Designing an antibody Fv against ThiS

A lysine on a β-strand of the target, the thiamine biosynthesis protein ThiS from Nitrospirota, stands out at this site: aromatic, acidic and basic side chains of the starting Fv all crowd around it. All structures and binding effects described here are computed, not measured.

Target sequence: MQIKLYHPTREISFKGPKPVSSILLKLGLPREAHLVICEDVLVTEDTMIADDAVIEIRPVISGGRE

Starting Fv: VH: QVQLVQSGSELKKPGASVKVSCKASEYTFKNYLINWVKQAPGQGFEWMGWIIAYNGKPTYAQGFTGRFVFSLDTSVSTAYLQISSLKAEDTATYYCANILTILRDYWGQGTTVTVSS VL: DVVMTQTPPSLPVNPGEPASISCRSSQSVDFLDFDSYLHWYLQKPGQSPQLLIYKASNRASGVPDRFSGSGSGTDFTLKISWVEAEDVGVYFCSQTLELPITFGGGTKLEIK

Predicted structure:
């Protein structure tokens, strides 16, 4: 799978299939501080992500600015 | 089919409060990213922020961190925008929308709030 | 904040003529050298906004192929290859790369 990340803007390869929770854990990203969009829809942490998927992980705690 | 249905337009006096509702109906509420957008009369759109339906966590744009509160009632699949201490500058049409989530990018019909002394 | 500048603000056209609307951003809205997080909406009279084009060039479901989007970086164009009466409304661009999400000032398309 391909994962789009922010701060900084970057793209990484990640082997799936894996649930969102495992991806966040492996990346050291707190689940309560991020939202995940898979194939242009919002997904929850128990969602299985296919190996050929493109996902985006955005931070949600940045305080509304920056 | 209408996915996001908003409450009716409101006429308010300065200093009052208003609570706009946005009911989701097309799919599981937990998969909604509810954005709020302001359109002042004759003006463009201004993003106010969003709330994540599955955890209720709001994010506010800088100009909307004070008198504006996003909330949820998951039992009726509804998001709310509350504006307190209403000012004349709050006169606008307010939209709820699933911006960022392209396959589900739907907007409510808008709720016009008019603040007049 | 990413400032979105739309031109023209008003666009009178005859039915059957082409139309073109420009959107320029104050900084790149591309994710690296790949997707452009630039989207186009139409707000028809008395209706809510509808997504027309996402990520610069992809037509949303149900959008006629006479609508096309192009561009990258800071310069984007929406084209209507021939205008129909049902196309009347306000067109606006939006970027979703950076928070806050920002919008162009709109282009009012009118039949002359």
């Amino acid at each position: 799978m391909q994962i789009k990340l922010y701060h900084p803007t970057r793209e990484i390869s990640f082997k799936g299939p894996k649930p969102v929770s495992s991806i966040l854990l492996k990346l050291g990203l707190p689940r309560e501080a991020h939202l995940v969009i898979c194939e242009d829809v919002l997904v929850t942490e128990d969602t299985m992500i296919a190996d050929d998927a493109v996902i985006e992980i955005r931070p949600v705690i940045s305080g509304g600015r920056e | 089919q209408v996915q996001l249905v908003q409450s009716g337009s409101e006429l308010k006096k300065p200093g009052a409060s208003v609570k706009v509702s946005c009911k989701a109906s097309e799919y599981t509420f937990k998969n909604y990213l509810i954005n709020w957008v302001k359109q002042a009369p004759g003006q463009g759109f201004e993003w106010m922020g969003w709330i994540i339906a599955y955890n209720g966590k709001p994010t506010y744009a800088q100009g909307f961190t004070g008198r504006f509160v996003f909330s949820l009632d998951t039992s009726v699949s509804t998001a709310y925008l509350q504006i307190s201490s209403l000012k004349a500058e709050d006169t606008a049409t307010y939209y709820c929308a699933n911006i960022l989530t392209i396959l589900r990018d739907y907007w409510g019909q808008g709720t016009t709030v008019t603040v007049s002394s | 904040d990413v400032v979105m500048t739309q031109t023209p603000p008003s666009l009178p056209v005859n039915p059957g003529e082409p139309a073109s609307i420009s959107c320029r951003s104050s900084q790149s809205v591309d994710f690296l050298d790949f997707d452009s997080y630039l989207h186009w909406y139409l707000q028809k009279p008395g209706q809510s906004p509808q997504l027309l084009i996402y990520k610069a060039s992809n037509r949303a479901s149900g959008v006629p192929d006479r609508f096309s989007g192009s561009g990258s970086g800071t310069d984007f164009t929406l084209k209507i290859s021939w205008v129909e009466a049902e196309d009347v409304g306000v067109y606006f661009c939006s970027q979703t790369l950076e928070l806050p999400i920002t919008f162009g000032g709109g282009t009012k398309l009118e039949i002359k």

Numbering is sequential along each chain, and that lysine is K4. Antibody residues carry VH or VL; all others belong to ThiS. Each candidate is built on the best design so far, called the reference.

Candidate 1. VL F34S replaces a CDR-L1 phenylalanine that only grazes E11. When it is introduced into the reference, predicted binding is essentially unchanged, so it is not kept. The serine just brushes K4, and apparently neither side chain contributes much.

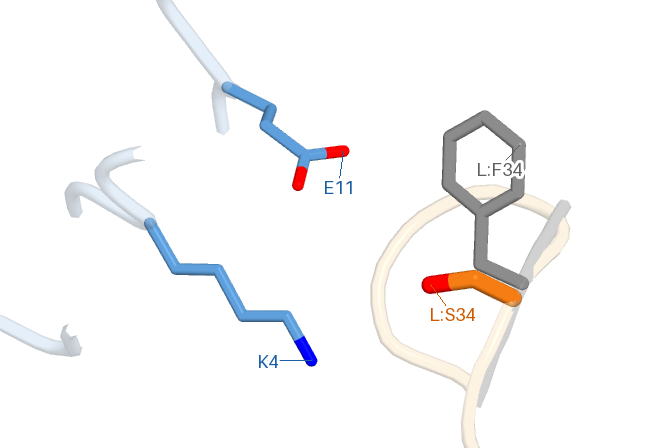
VL F34S beside K4 and E11, with the old side chain gray, the new one orange and target residues blue. These views use one predicted model apiece and draw its polar contacts as dashes; the description keeps to bonds found in a majority of the models.

Candidate 2. VH Y54R changes a CDR-H2 tyrosine lying against L42 and T44. The variant is predicted to perform worse than the reference. The arginine cannot be placed reliably, but a flexible, charged chain is plausibly a poor substitute for a ring covering leucine.

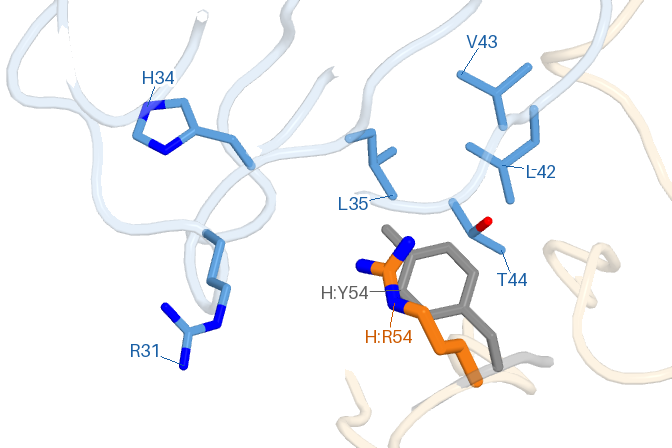
VH Y54R with nearby target residues, including L35, L42 and T44.

Candidate 3. VL F34W enlarges the ring that skims E11. This produces tighter predicted binding and becomes the reference. The tryptophan spreads across Q2, K4, E11 and V54 and hydrogen bonds to E11. The gain likely comes from the indole's longer reach and its NH donor, which phenylalanine lacks.

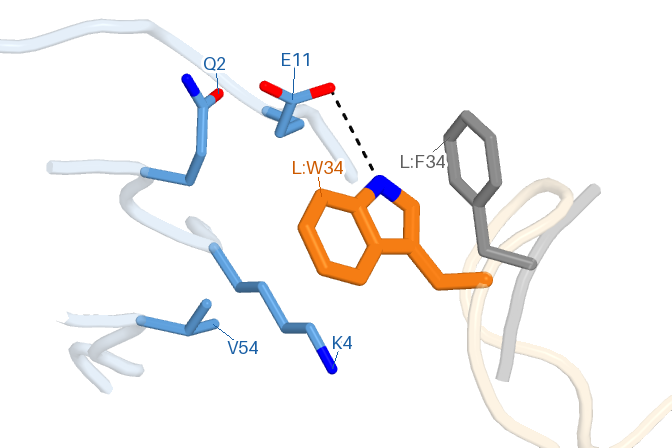
VL F34W with Q2, K4, E11 and V54.

Candidate 4. VH Y54P, VL L32G and VL L97W come together. The tyrosine covers L42 and T44, VL L32 rests on T9 and R10, and VL L97 touches Y6 while its backbone hydrogen bonds to R58. Judged against the reference, the trio confers greatly diminished predicted binding. No dependable pose emerges, so lost packing and excess bulk are only guesses, and no single mutation can be blamed.

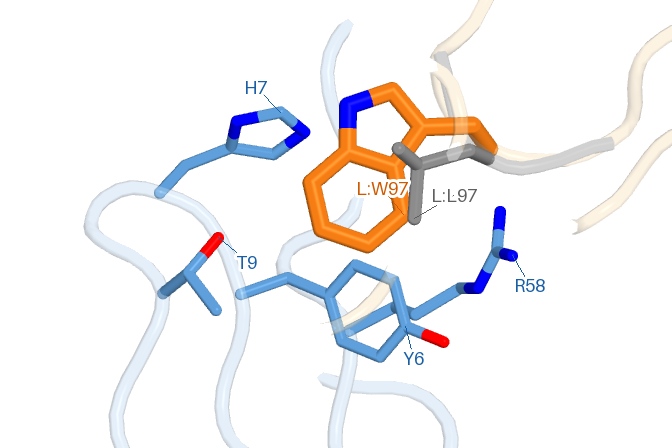
VL L97W with Y6, H7, T9 and R58.

Candidate 5. Next are VH Y32M, VL Y37R and VL T96D. VH Y32 grazes L42, VL Y37 hydrogen bonds to K4 and E56, and the VL T96 backbone bonds to R58. The predicted call is enhanced binding, and all three join the reference. The arginine forms a salt bridge with E56, though close to the like charge of R58, while the other two keep their predecessors' contacts. Nearby, VH T101 shifts from L42 to D40 and V41, and VH I102 loses its backbone bond to D40. Better charge pairing may explain the gain, but the mutations are not tested separately.

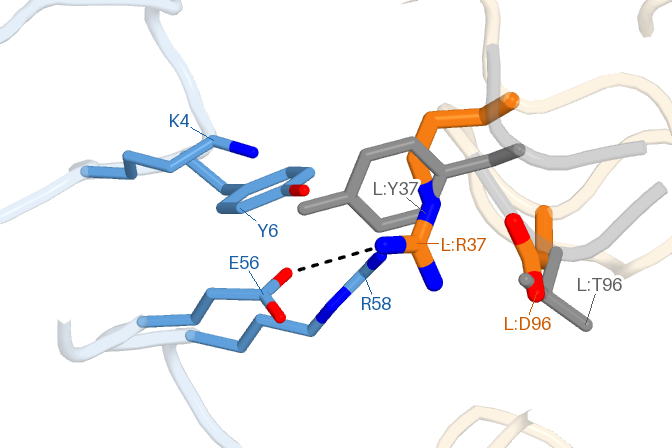
VL Y37R and VL T96D with K4, Y6, E56 and R58.

Candidate 6. VH T101Q alters a CDR-H3 threonine nestled against I37, D40 and V41. With it in place, modelled binding stays about the same, and the reference stands. Glutamine trades that packing for a hydrogen bond to the D40 backbone, seemingly an even exchange.

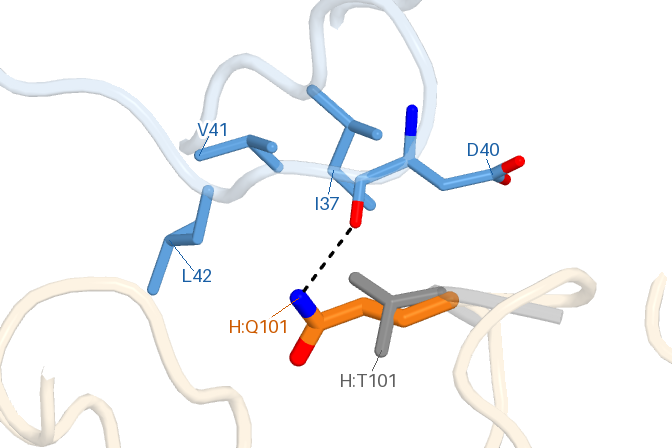
VH T101Q with I37, D40, V41 and L42.

Candidate 7. VH T101I, VL L32F and VL D35H change that same threonine, the leucine along T9, R10 and E11, and an aspartate paired with K4. This variant is predicted to perform far worse than the reference. Both new hydrophobic residues still find packing, but the histidine loses the salt bridge and hardly reaches E56. That lost charge pair is a reasonable suspect, although the other mutations may contribute.

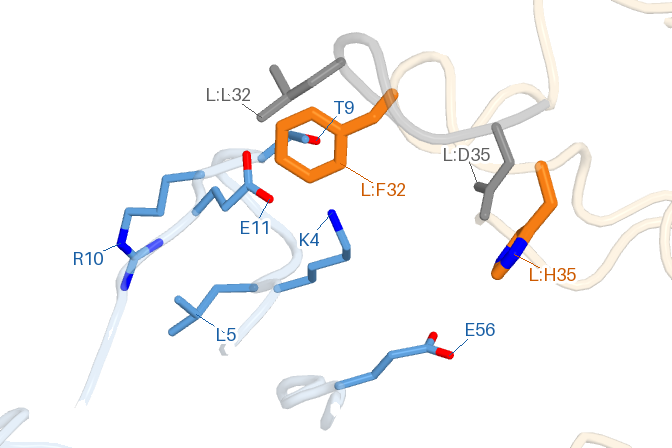
VL L32F and VL D35H with K4, T9, R10, E11 and E56.

Candidate 8. VL L97P replaces the CDR-L3 leucine that contacts Y6 and bonds through its backbone to R58. What it produces is much weaker computed binding. Proline loses the hydrogen bond and only skims Y6, H7 and R58, probably because its ring reshapes the loop. A new salt bridge between VL D96 and R58 does not compensate.

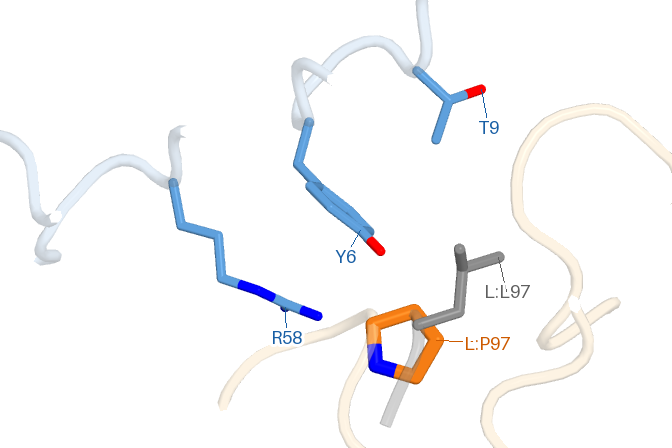
VL L97P with Y6, T9 and R58.

Candidate 9. VL D35E lengthens the acid paired with K4 by one methylene. Compared with the reference, it confers diminished predicted binding. The salt bridge survives, but VL W34 loses its Q2 contact and E11 hydrogen bond, and VL F31 leaves L5. The extra length seems to unsettle its CDR-L1 neighbors.

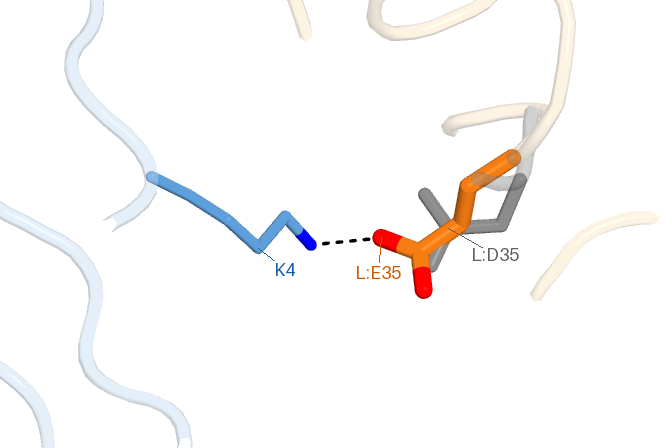
VL D35E with K4.

Candidate 10. VH Y54T puts a small, branched residue in place of the ring over L42 and T44. The prediction is reduced binding. Threonine makes only glancing contact with T44. Together with the arginine result, this suggests that the patch prefers a broad aromatic face.

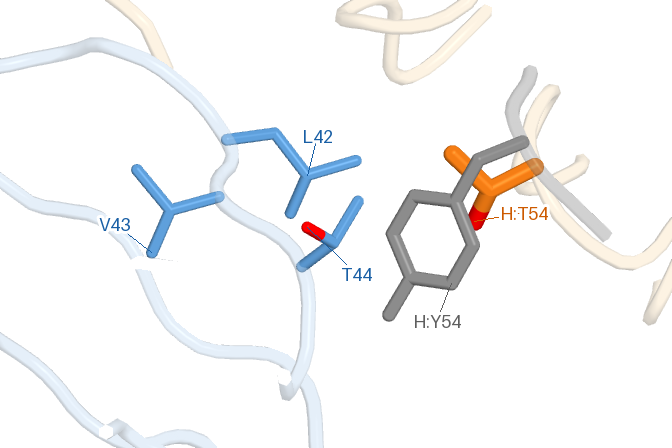
VH Y54T with L42, V43 and T44.

Candidate 11. VH W50A removes a CDR-H2 indole that leans on L35. When it enters the reference, predicted binding is weakened. Alanine makes no lasting target contact, and VH L100 slips off I37 and R58, so the tryptophan may also brace CDR-H3.

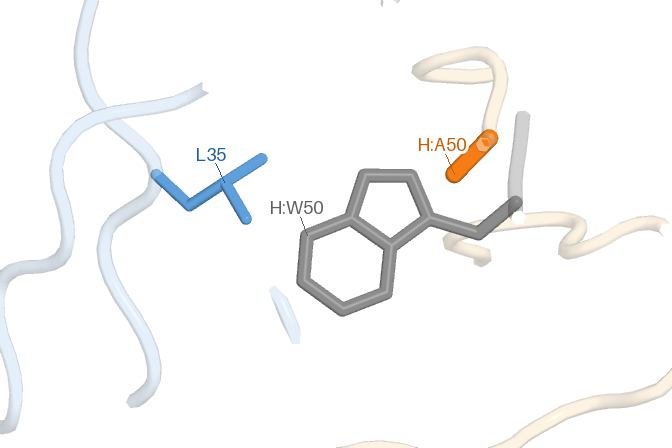
VH W50A with L35.

Candidate 12. VL F31Q swaps out a ring seated among K4, L5, Y6 and T9. The variant is expected to perform far worse than the reference. Its pose is too uncertain to interpret, but a polar amide presumably cannot replace such broad nonpolar packing.

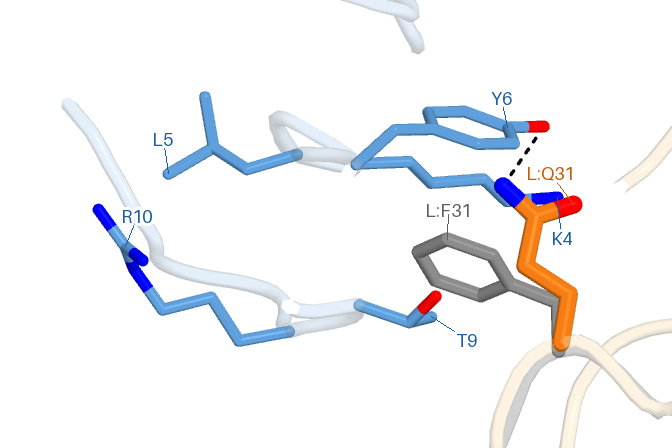
VL F31Q with K4, L5, Y6, T9 and R10.

Candidate 13. VH L33F enlarges a CDR-H1 leucine that meets L35. The result is much weaker predicted binding. Phenylalanine sits on I37 and L42 instead, and VH L100 loses I37. The ring appears too bulky for the leucine's spot and may displace its neighbor.

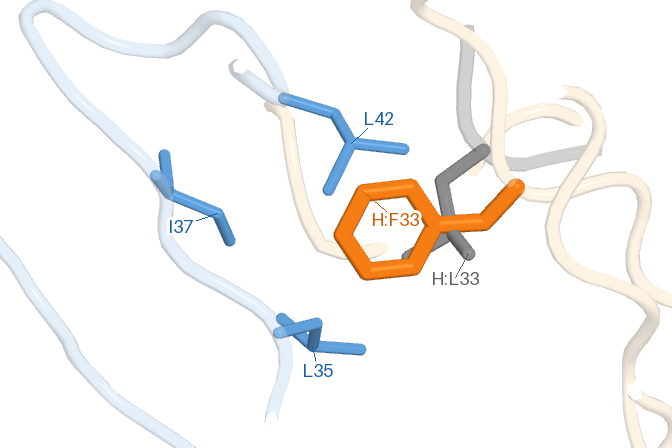
VH L33F with L35, I37 and L42.

Candidate 14. VH N31Q, VH I52L and VL D96Y are combined. The asparagine touches V41 and hydrogen bonds to the L42 backbone, the isoleucine contacts L35 and V60, and the aspartate's backbone bonds to R58. Relative to the reference, the set confers sharply diminished modelled binding. Glutamine loses the L42 bonds, leucine loses V60, and tyrosine keeps the backbone bond but removes a negative charge near R58. Any of these could matter.

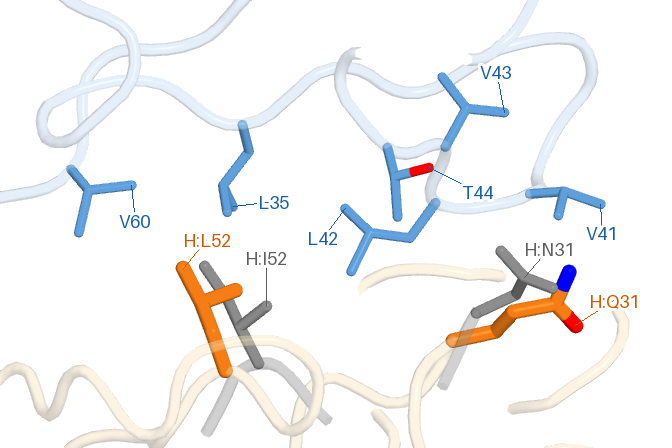
VH I52L and VH N31Q with L35, V41, L42 and V60.

Candidate 15. VH I102P changes a CDR-H3 residue that now scarcely reaches D40. The predicted call is enhanced binding, making this the reference. Proline touches D40 just as lightly, and VH T101 loses V41, so contacts do not explain the gain. Proline may stiffen the loop in a useful shape.

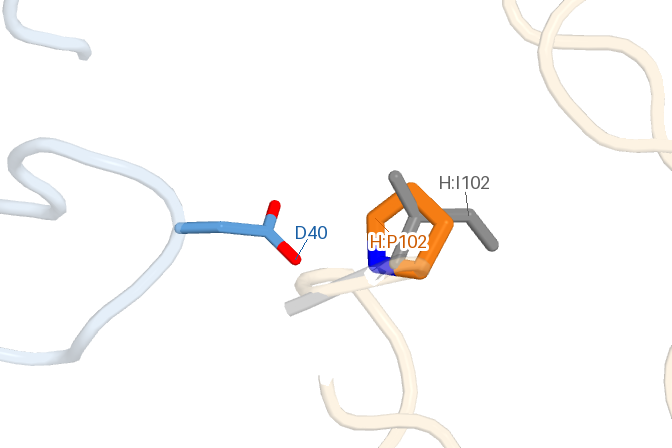
VH I102P with D40.

Candidate 16. VL F31T revisits the phenylalanine against K4, L5, Y6 and T9. Once it is introduced, predicted binding is greatly weakened. Threonine retains only T9, and VL L32 and VL W34 also shed contacts, although VL D33 gains a salt bridge to K4. As with glutamine, the likely cost is losing a ring that seats CDR-L1.

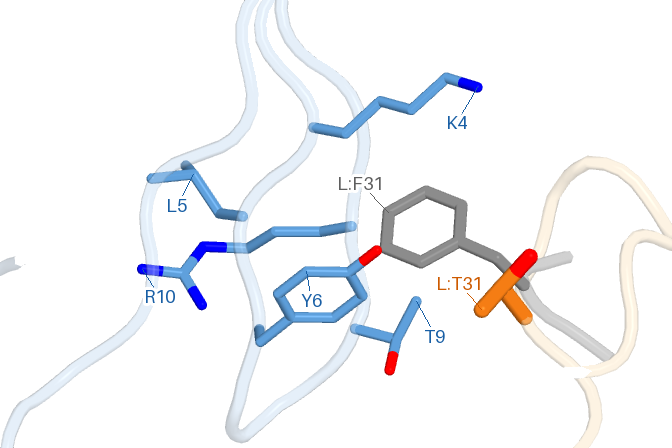
VL F31T with K4, L5, Y6, T9 and R10.

The best design is candidate 15, carrying VH Y32M, VH I102P, VL F34W, VL Y37R and VL T96D. It is predicted to bind far better than the starting Fv, with a confidently modelled interface.

Final Fv: VH: QVQLVQSGSELKKPGASVKVSCKASEYTFKNMLINWVKQAPGQGFEWMGWIIAYNGKPTYAQGFTGRFVFSLDTSVSTAYLQISSLKAEDTATYYCANILTPLRDYWGQGTTVTVSS VL: DVVMTQTPPSLPVNPGEPASISCRSSQSVDFLDWDSRLHWYLQKPGQSPQLLIYKASNRASGVPDRFSGSGSGTDFTLKISWVEAEDVGVYFCSQDLELPITFGGGTKLEIK

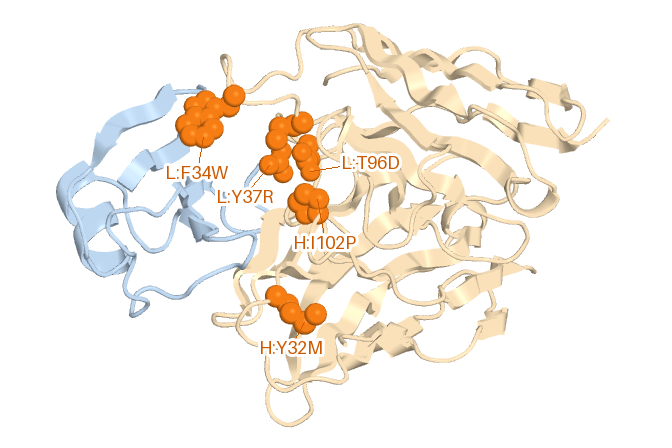
The final complex, with ThiS pale blue, the Fv pale orange and side chains that differ from the start as orange spheres.

So what does ThiS want from a binder? Around K4, the predictions favor phenylalanine at VL 31, tryptophan at VL 34 reaching E11, and a short aspartate at VL 35 for the salt bridge. Near E56 and R58, they favor leucine at VL 97 with its backbone bond intact. VL R37 and VL D96 are supported only as a set with VH M32.

On the hydrophobic side, they favor VH L33 and VH W50 against L35, and VH Y54 over L42 and T44. Beside D40, proline is preferred at VH 102, while VH 101 accepts threonine or glutamine. They argue against replacing the well-packed aromatics with small or polar residues, putting proline at VL 97, or enlarging VH L33 or VL D35, even when the mutation looks conservative.